# Designing a nanobody against the helical face of an ABM domain protein

The target is an ABM domain-containing protein from Gammaproteobacteria, and the binder is a nanobody. The site is chemically mixed. One helical face carries several acidic side chains with lysines close by, then a stretch of small residues where the helix surface is nearly flat. Beside it, helix and strand residues form a greasy patch edged by an arginine. A binder has to satisfy charge, fill shallow nonpolar ground and cover the patch all at once.

Structures and outcomes here were all computed, none measured, so every statement about binding is a prediction read from models. Residues are numbered sequentially along each chain as shown.

Target sequence: MIGIMVQLYPKKGHEDLVQAEMKKFASTCVENESGTLMYTIVKDDTGMLGTMELYSDEKALQVHAKTDYHDELGALLKPYVEKASINRFHVLHHPTA

Starting nanobody: QVQLVESGGGLVQAGGSLRLSCAASGFTGRIRLTAWYRQAPGKEREWVAAIATSTGYTRYADSVKGRFTISRDNAKNTVYLQMNSLKPEDTAVYYCNVLADADVIGYEDYWGQGTQVTVSA

Folding the sequences together gives this model.
């Protein structure tokens, strides 16, 4: 199981657009990718946009990363995002309730 | 080694056309998208257009929409920017930008050296 955390840095004045497109993308991922266990859009206390993601394995992550709508999101957001910081985790324990 | 080679820049009169090319070679990862940027003297670099490699999905800046067309030749691994109805405001150095896979989640961002476009009144 693989965890991903992303921090997104929208260009000034485009924060709402980036947030809206990321929410639509997150729903698409969970609906179409059985190996994408979580794709949650988050904001920290400063208002910084980000994601919290869980994938069942490396293959699931590769499926997610290579989807057509993932590439199209990249082209869509290219003008509105300054940068993204990506952190990867190997999940040691993920209990279910 | 990764190379991005822009070509097709030059001097043209207003109302004229130019076709820019970005030839990519030496990539080991999948190219996800290619974009064109431009930078006029004393200004920040601005995005012009992008194309997603897998689907051919395209996006344009409002300032060039209807005048510029981005396209890809998969056989030549080359992206083009057809620039029509050129205006003096289009004068800039044009840069090719490629986003490619580095590993499972990581991406590598590559830039060409730029090609000068000058549009005279």
């Amino acid at each position: 199981m693989i965890g991903i955390m992303v921090q997104l840095y929208p260009k000034k004045g485009h924060e709402d657009l980036v947030q809206a497109e990321m929410k639509k993308f997150a729903s698409t991922c969970v609906e179409n990718e059985s190996g994408t266990l979580m794709y949650t859009i988050v904001k920290d206390d400063t208002g910084m946009l980000g994601t919290m993601e869980l994938y069942s394995d490396e293959k699931a992550l590769q499926v997610h990363a290579k989807t057509d709508y993932h590439d199209e999101l990249g082209a869509l957001l290219k003008p509105y995002v300054e940068k993204a910081s990506i952190n990867r985790f190997h999940v040691l324990h993920h209990p279910t309730a | 080694q990764v190379q991005l080679v822009e070509s097709g820049g030059g001097l043209v009169q207003a109302g004229g056309s130019l076709r820019l090319s970005c030839a990519a070679s030496g990539f080991t990862g999948r190219i996800r998208l290619t974009a064109w940027y431009r930078q006029a003297p004393g200004k920040e670099r601005e995005w012009v257009a992008a194309i997603a490699t897998s689907t051919g999905y395209t996006r344009y800046a409002d300032s060039v929409k209807g005048r510029f067309t981005i396209s890809r030749d998969n056989a030549k691994n080359t992206v083009y920017l057809q620039m029509n109805s050129l205006k003096p405001e289009d004068t800039a150095v044009y840069y090719c930008n490629v986003l490619a896979d580095a590993d499972v989640i990581g991406y590598e961002d590559y830039w060409g050296q730029g090609t000068q476009v000058t549009v005279s009144a």

In the starting model, binder Arg30 and Arg32 (CDR1) both formed salt bridges with target Asp71. CDR2 covered Asp68, Asp71, Glu72 and Ala75, while CDR3 placed Ile105 on target Ile4, Leu61 and Arg88. Binder Asn97 and Asp109 both engaged target Lys78. Each step below was compared with the parent sequence, meaning the best design up to that point.

## Step 1: alanine in place of Arg30

The annotation for this CDR1 mutation was affinity-reducing, as a prediction, and the parent sequence stayed as it was. Arg30 had formed a salt bridge with target Asp71. Alanine has no charge to offer that acid, which probably explains the loss, although the model gave no reliable placement for the new side chain.

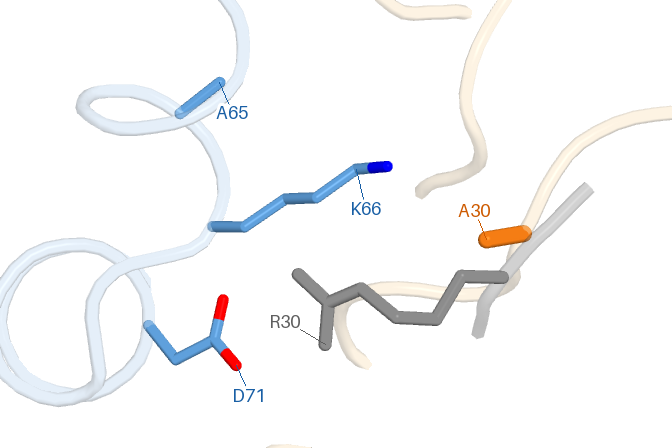
Close-up of alanine (orange) in place of Arg30 (gray), with target residues Ala65, Lys66 and Asp71 in blue. Throughout, dashed lines are the polar contacts of just the one model drawn; a bond that most other predictions lack is treated as absent in the text.

## Step 2: isoleucine in place of Ala52

Of the two, the parent sequence was the better predicted binder, so this CDR2 mutation was not kept. Ala52 had rested against target Asp71. Isoleucine is much bulkier and may have been too large for the space there, but its position was not modelled with confidence, so the reason stays tentative.

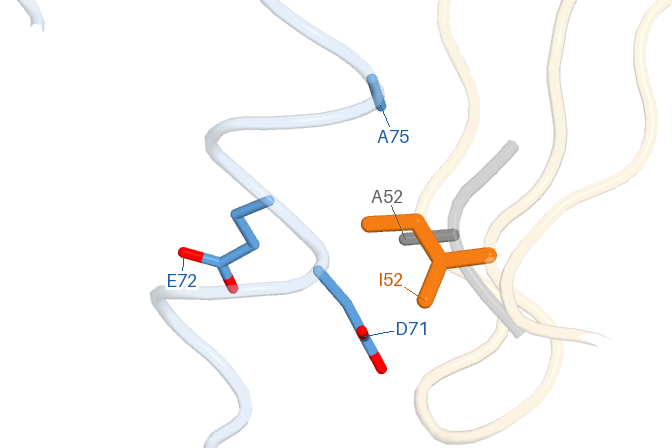
Close-up of isoleucine in place of Ala52, with target residues Asp71, Glu72 and Ala75.

## Step 3: histidine in place of Arg30, isoleucine in place of Tyr57

This double variant was predicted to engage the target less strongly than the parent sequence did, and it was dropped. Arg30 had paired with target Asp71, and Tyr57 in CDR2 had lain across target Glu72 and Ala75. Neither replacement had a dependable pose. The pair may have suffered from a weaker charge at one position and a lost aromatic ring at the other, but the two effects cannot be separated.

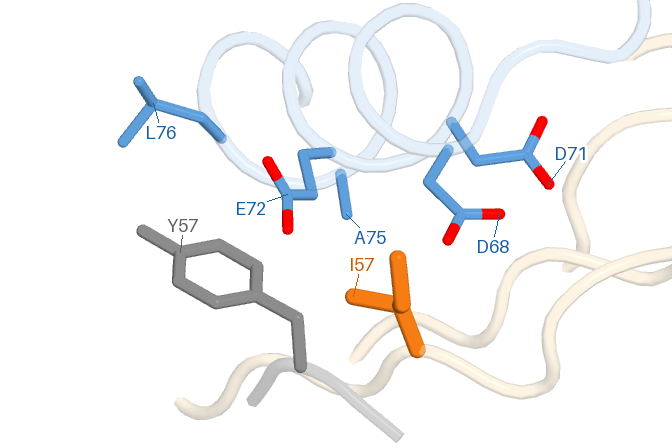
Close-up of isoleucine in place of Tyr57, with target residues Asp68, Asp71, Glu72, Ala75 and Leu76.

## Step 4: isoleucine in place of Leu33

The predicted binding verdict on this CDR1 mutation was strongly favorable, and isoleucine became part of the parent sequence. Leu33 had touched target Gly74 and Lys78; Ile33 sat on Gly74 and Ala75 instead. Binder Ile105 also lost its contact with target Ile4. Isoleucine's branched shape may suit the small residues on this stretch of helix, yet the contacts alone do not account for so large a gain.

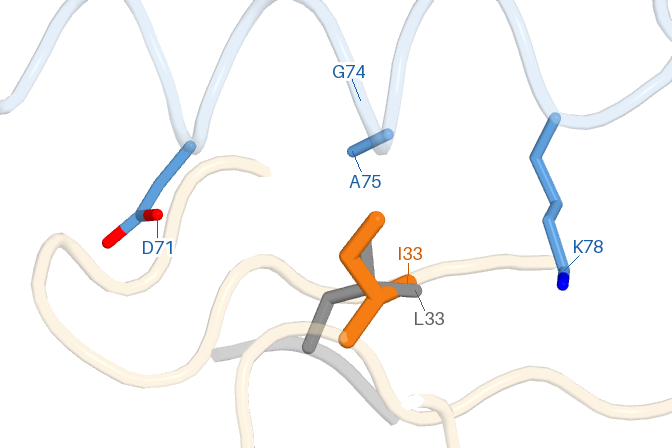
Close-up of isoleucine in place of Leu33, with target residues Asp71, Gly74, Ala75 and Lys78.

## Step 5: glutamine in place of Thr55

The interaction made by this CDR2 variant was predicted to lose much of its strength against the parent sequence, which was retained. Thr55 had touched target Asp68 and Glu72 and hydrogen-bonded to Glu72. Gln55 bonded to Asp68 and lay against it, but gave up Glu72. That lost contact is a likely cause, and new contacts from binder Ile33 and Tyr37 to target Lys78 did not make up for it.

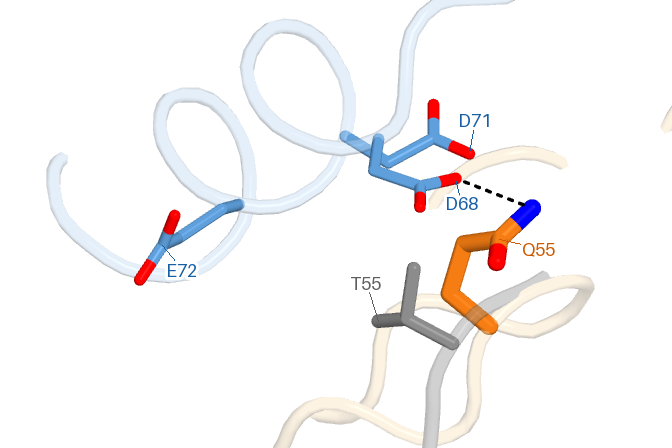
Close-up of glutamine in place of Thr55, with target residues Asp68, Asp71 and Glu72.

## Step 6: threonine in place of Ile33, arginine in place of Tyr57

Two changes were made to the binder together, and the predicted outcome for binding was a steep decline; the parent sequence carried on. Ile33 had covered target Gly74 and Ala75, and Tyr57 had covered Glu72 and Ala75. Neither new side chain could be placed reliably. A plausible reason is that both mutations removed nonpolar surface facing the same small patch, though the share of each is unknown.

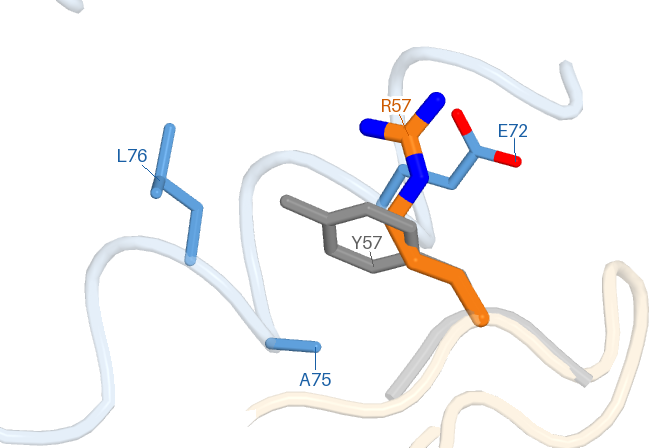
Close-up of arginine in place of Tyr57, laid onto the earlier design's pose, with target residues Glu72, Ala75 and Leu76.

## Step 7: serine in place of Arg32

This CDR1 mutation was annotated as affinity-reducing in the predictions and was not carried forward. Arg32 had made a salt bridge with target Asp71 and hydrogen bonds to His70, including one to its backbone. Ser32 kept only a hydrogen bond to Asp71. The short, uncharged side chain probably could not replace the arginine's charge and reach.

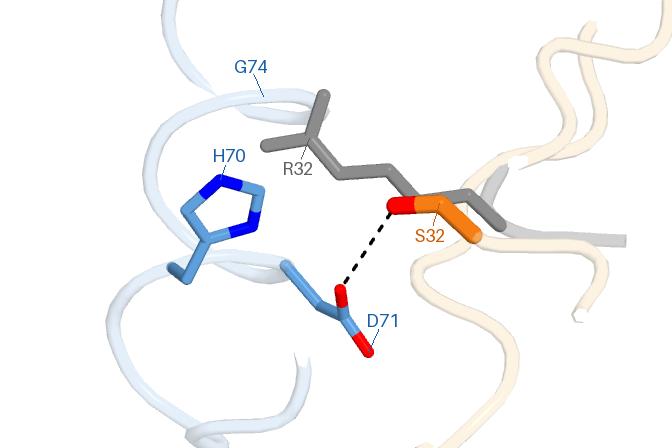
Close-up of serine in place of Arg32, with target residues His70, Asp71 and Gly74.

## Step 8: leucine in place of Asn97, histidine in place of Ile105

Of the two designs, the parent sequence was by far the better predicted binder, and it was kept. In CDR3, Asn97 had hydrogen-bonded to target Lys78, and Ile105 had rested on target Arg88. Neither new residue settled into a trustworthy position. Leucine cannot form the hydrogen bond, and histidine is more polar than isoleucine beside a greasy patch; either or both could explain the drop.

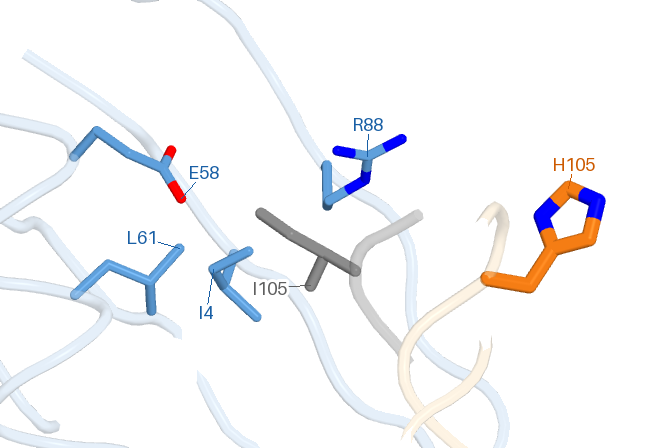
Close-up of histidine in place of Ile105, laid onto the earlier design's pose, with target residues Ile4, Glu58, Leu61 and Arg88.

## Step 9: valine in place of Ala102

This CDR3 variant was predicted to engage the target more strongly than the parent sequence did, and it became the new parent. Neither Ala102 nor Val102 held a steady contact with the target. The differences lay nearby: binder Val104 now touched target Leu61 and Gln62, and Ile105 regained Ile4. The larger side chain may have helped the loop indirectly, but that is only an inference.

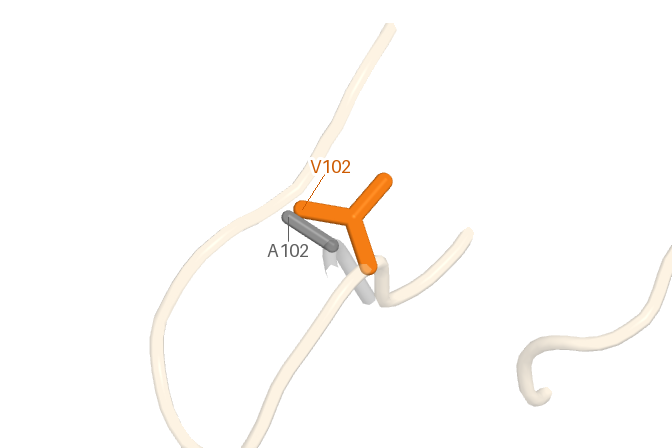
Close-up of valine in place of Ala102, where no target residue is close enough to be drawn.

## Step 10: valine in place of Ala52

The predicted binding verdict on this CDR2 mutation was neutral, and the parent sequence kept its alanine. Val52 lay against target Asp71 and Glu72, just as Ala52 had. Binder Tyr57 lost a contact with target Leu76. The modest increase in size was evidently tolerated, with no clear benefit.

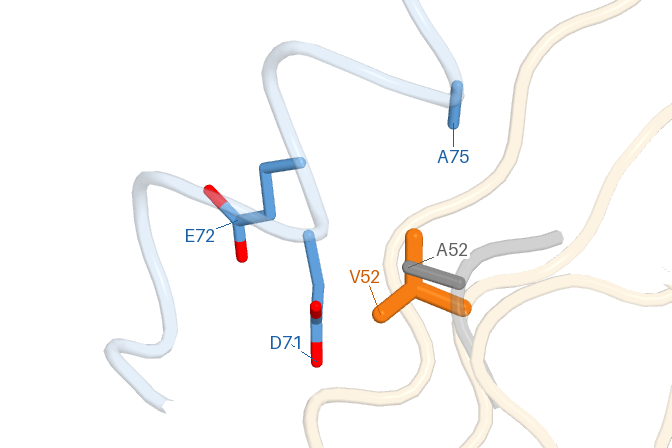
Close-up of valine in place of Ala52, with target residues Asp71, Glu72 and Ala75.

## Step 11: valine in place of Ala52, valine in place of Leu99

The interaction made by this double variant was predicted to gain strength over the parent sequence, and both valines were carried forward. Val52 again kept the contacts with target Asp71 and Glu72, while Val99 in CDR3 only grazed target Lys78, as Leu99 had. Several contacts were actually lost: binder Tyr57 with target Leu76, Ile105 with Leu61, and Tyr107 with Ile86. The contacts do not explain the gain. Val52 alone had been neutral, so Val99 may matter, but it was never tested alone.

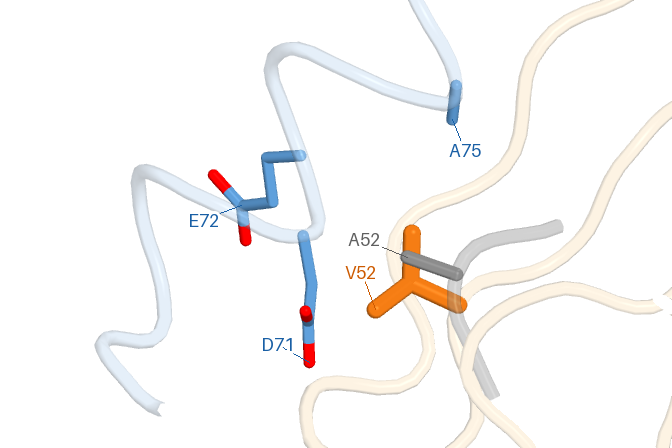
Close-up of valine in place of Ala52 in the double variant, with target residues Asp71, Glu72 and Ala75.

## Step 12: lysine in place of Ser54, histidine in place of Gly106

Two changes were made to the binder, and the predicted outcome for binding was an improvement; both entered the parent sequence. In CDR2, Ser54 had hydrogen-bonded to target Asp71. Lys54 instead formed a salt bridge with target Asp68 and a hydrogen bond to the backbone of Lys66. In CDR3, His106 came only lightly near target Ile86, and binder Ile105 regained Leu61 and Arg88. A positive charge beside an acid is a likely contributor, but the mutations were not separated.

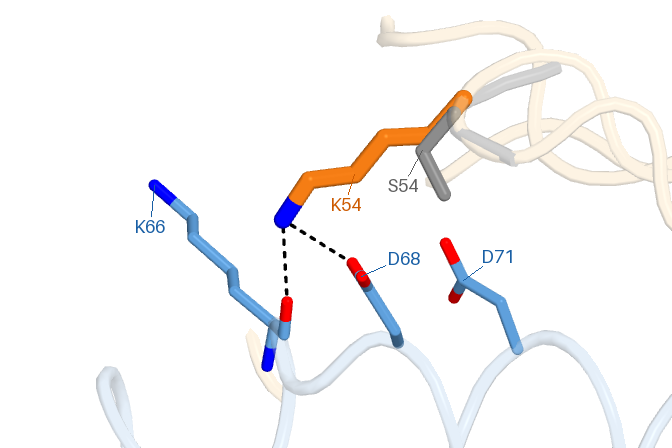
Close-up of lysine in place of Ser54, with target residues Lys66, Asp68 and Asp71.

## Step 13: leucine in place of Arg30, leucine in place of Ile105

The annotation for this pair was affinity-reducing, again as a prediction, and the parent sequence stood. Leu30 had no steady contact, so the salt bridge with target Asp71 was gone. Leu105 still touched target Ile4 and Leu61 and added Ala65, but lost Ile86 and Arg88. The missing charge at position 30 is a reasonable suspect, with the changed CDR3 packing a possible second cause.

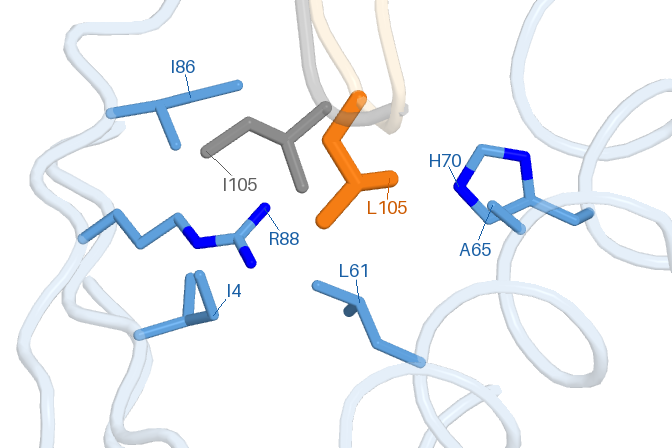
Close-up of leucine in place of Ile105, with target residues Ile4, Leu61, Ala65, His70, Ile86 and Arg88.

## Step 14: leucine in place of Ile33

Of the parent sequence and this variant, neither was the better predicted binder, so isoleucine remained. Leu33 covered target Gly74 and Ala75 just as Ile33 had, while binder Ala35 lost its contact with target Lys78. The two side chains are equally nonpolar and similar in size, which fits a neutral result in this later background.

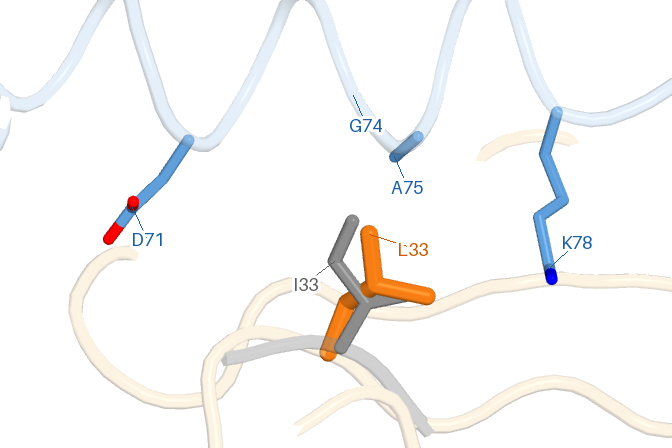
Close-up of leucine in place of Ile33, with target residues Asp71, Gly74, Ala75 and Lys78.

## Step 15: methionine in place of Arg32, tryptophan in place of Val99

This double variant was predicted to engage the target less strongly than the parent sequence did, and it was set aside. Met32 still lay against target Asp71 but lost the salt bridge and the hydrogen bonds to His70. Trp99 moved onto target Gly74, and binder Tyr107 gained contacts with His70 and Ile86. The lost charge at position 32 probably weighed more than these additions, though tryptophan's own effect is unknown.

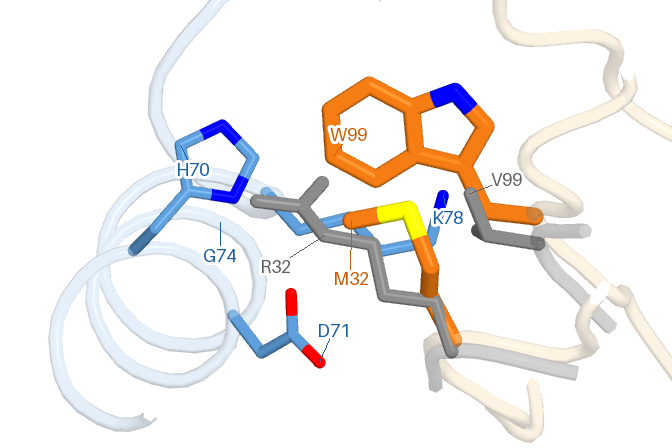
Close-up of methionine in place of Arg32 and tryptophan in place of Val99, with target residues His70, Asp71, Gly74 and Lys78.

## Step 16: glutamate in place of Thr55, methionine in place of Val104

The predicted binding verdict on this pair was unfavorable, and the parent sequence was unchanged. Glu55 sat near target Asp68, Asp71 and Glu72, and the hydrogen bond from Thr55 to Glu72 disappeared. Met104 kept Val104's contacts with target Leu61 and Gln62. Repulsion between like charges is the likeliest reason, although methionine's part was not isolated.

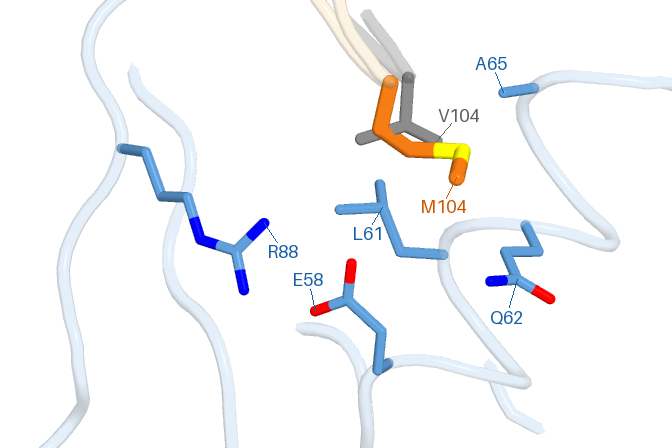
Close-up of methionine in place of Val104, with target residues Glu58, Leu61, Gln62, Ala65 and Arg88.

## The best design

The parent sequence left standing, set at step 12, was the best overall, and it was predicted to bind far better than the starting nanobody. It carried Ile33, Val52, Lys54, Val99, Val102 and His106.

Final nanobody: QVQLVESGGGLVQAGGSLRLSCAASGFTGRIRITAWYRQAPGKEREWVAAIVTKTGYTRYADSVKGRFTISRDNAKNTVYLQMNSLKPEDTAVYYCNVVADVDVIHYEDYWGQGTQVTVSA

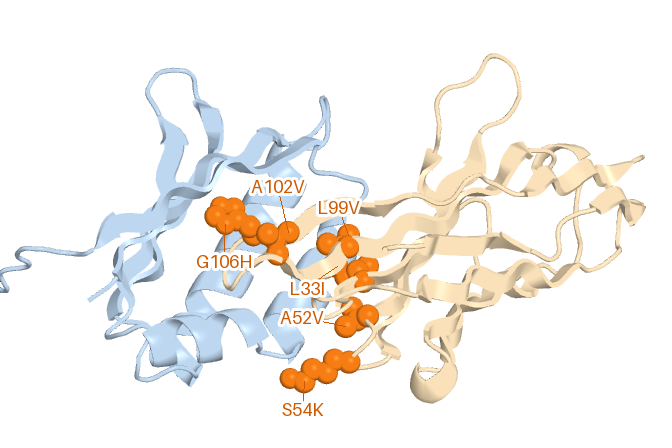
The whole final complex, with the target in pale blue, the binder in pale orange and the side chains that differ from the start as orange spheres.

## What this target wants from a binder

The predictions favored positive charge facing the acidic helix. Arginine at binder position 30 served target Asp71, and every replacement tried there came with a decline, though only alanine was tested alone. Arginine at 32 served Asp71 and His70; serine alone was worse, and methionine was worse alongside another mutation. Lysine at 54, reaching Asp68, looked helpful but arrived together with His106.

Position 55 favored a small threonine that could bond to target Glu72. Glutamine was much worse, and glutamate, which adds negative charge among acids, came with a decline in a pair.

Over target Gly74 and Ala75, the predictions favored a nonpolar side chain at 33. Isoleucine gained greatly early on, yet leucine matched it later. Tyrosine at 57 appeared worth keeping, since both variants that lost it were worse, though never in isolation. At 52, valine was tolerated and isoleucine, tested in an earlier background, was not.

In CDR3, isoleucine at 105 suited the greasy patch around target Ile4, Leu61 and Ile86, and asparagine at 97 suited Lys78; the evidence for both comes from paired mutations. Valine at 102 helped without touching the target, a reminder that loop residues can matter indirectly. What the predictions advise against is removing the arginines, placing negative charge near the acids, or putting polar side chains over the nonpolar ground.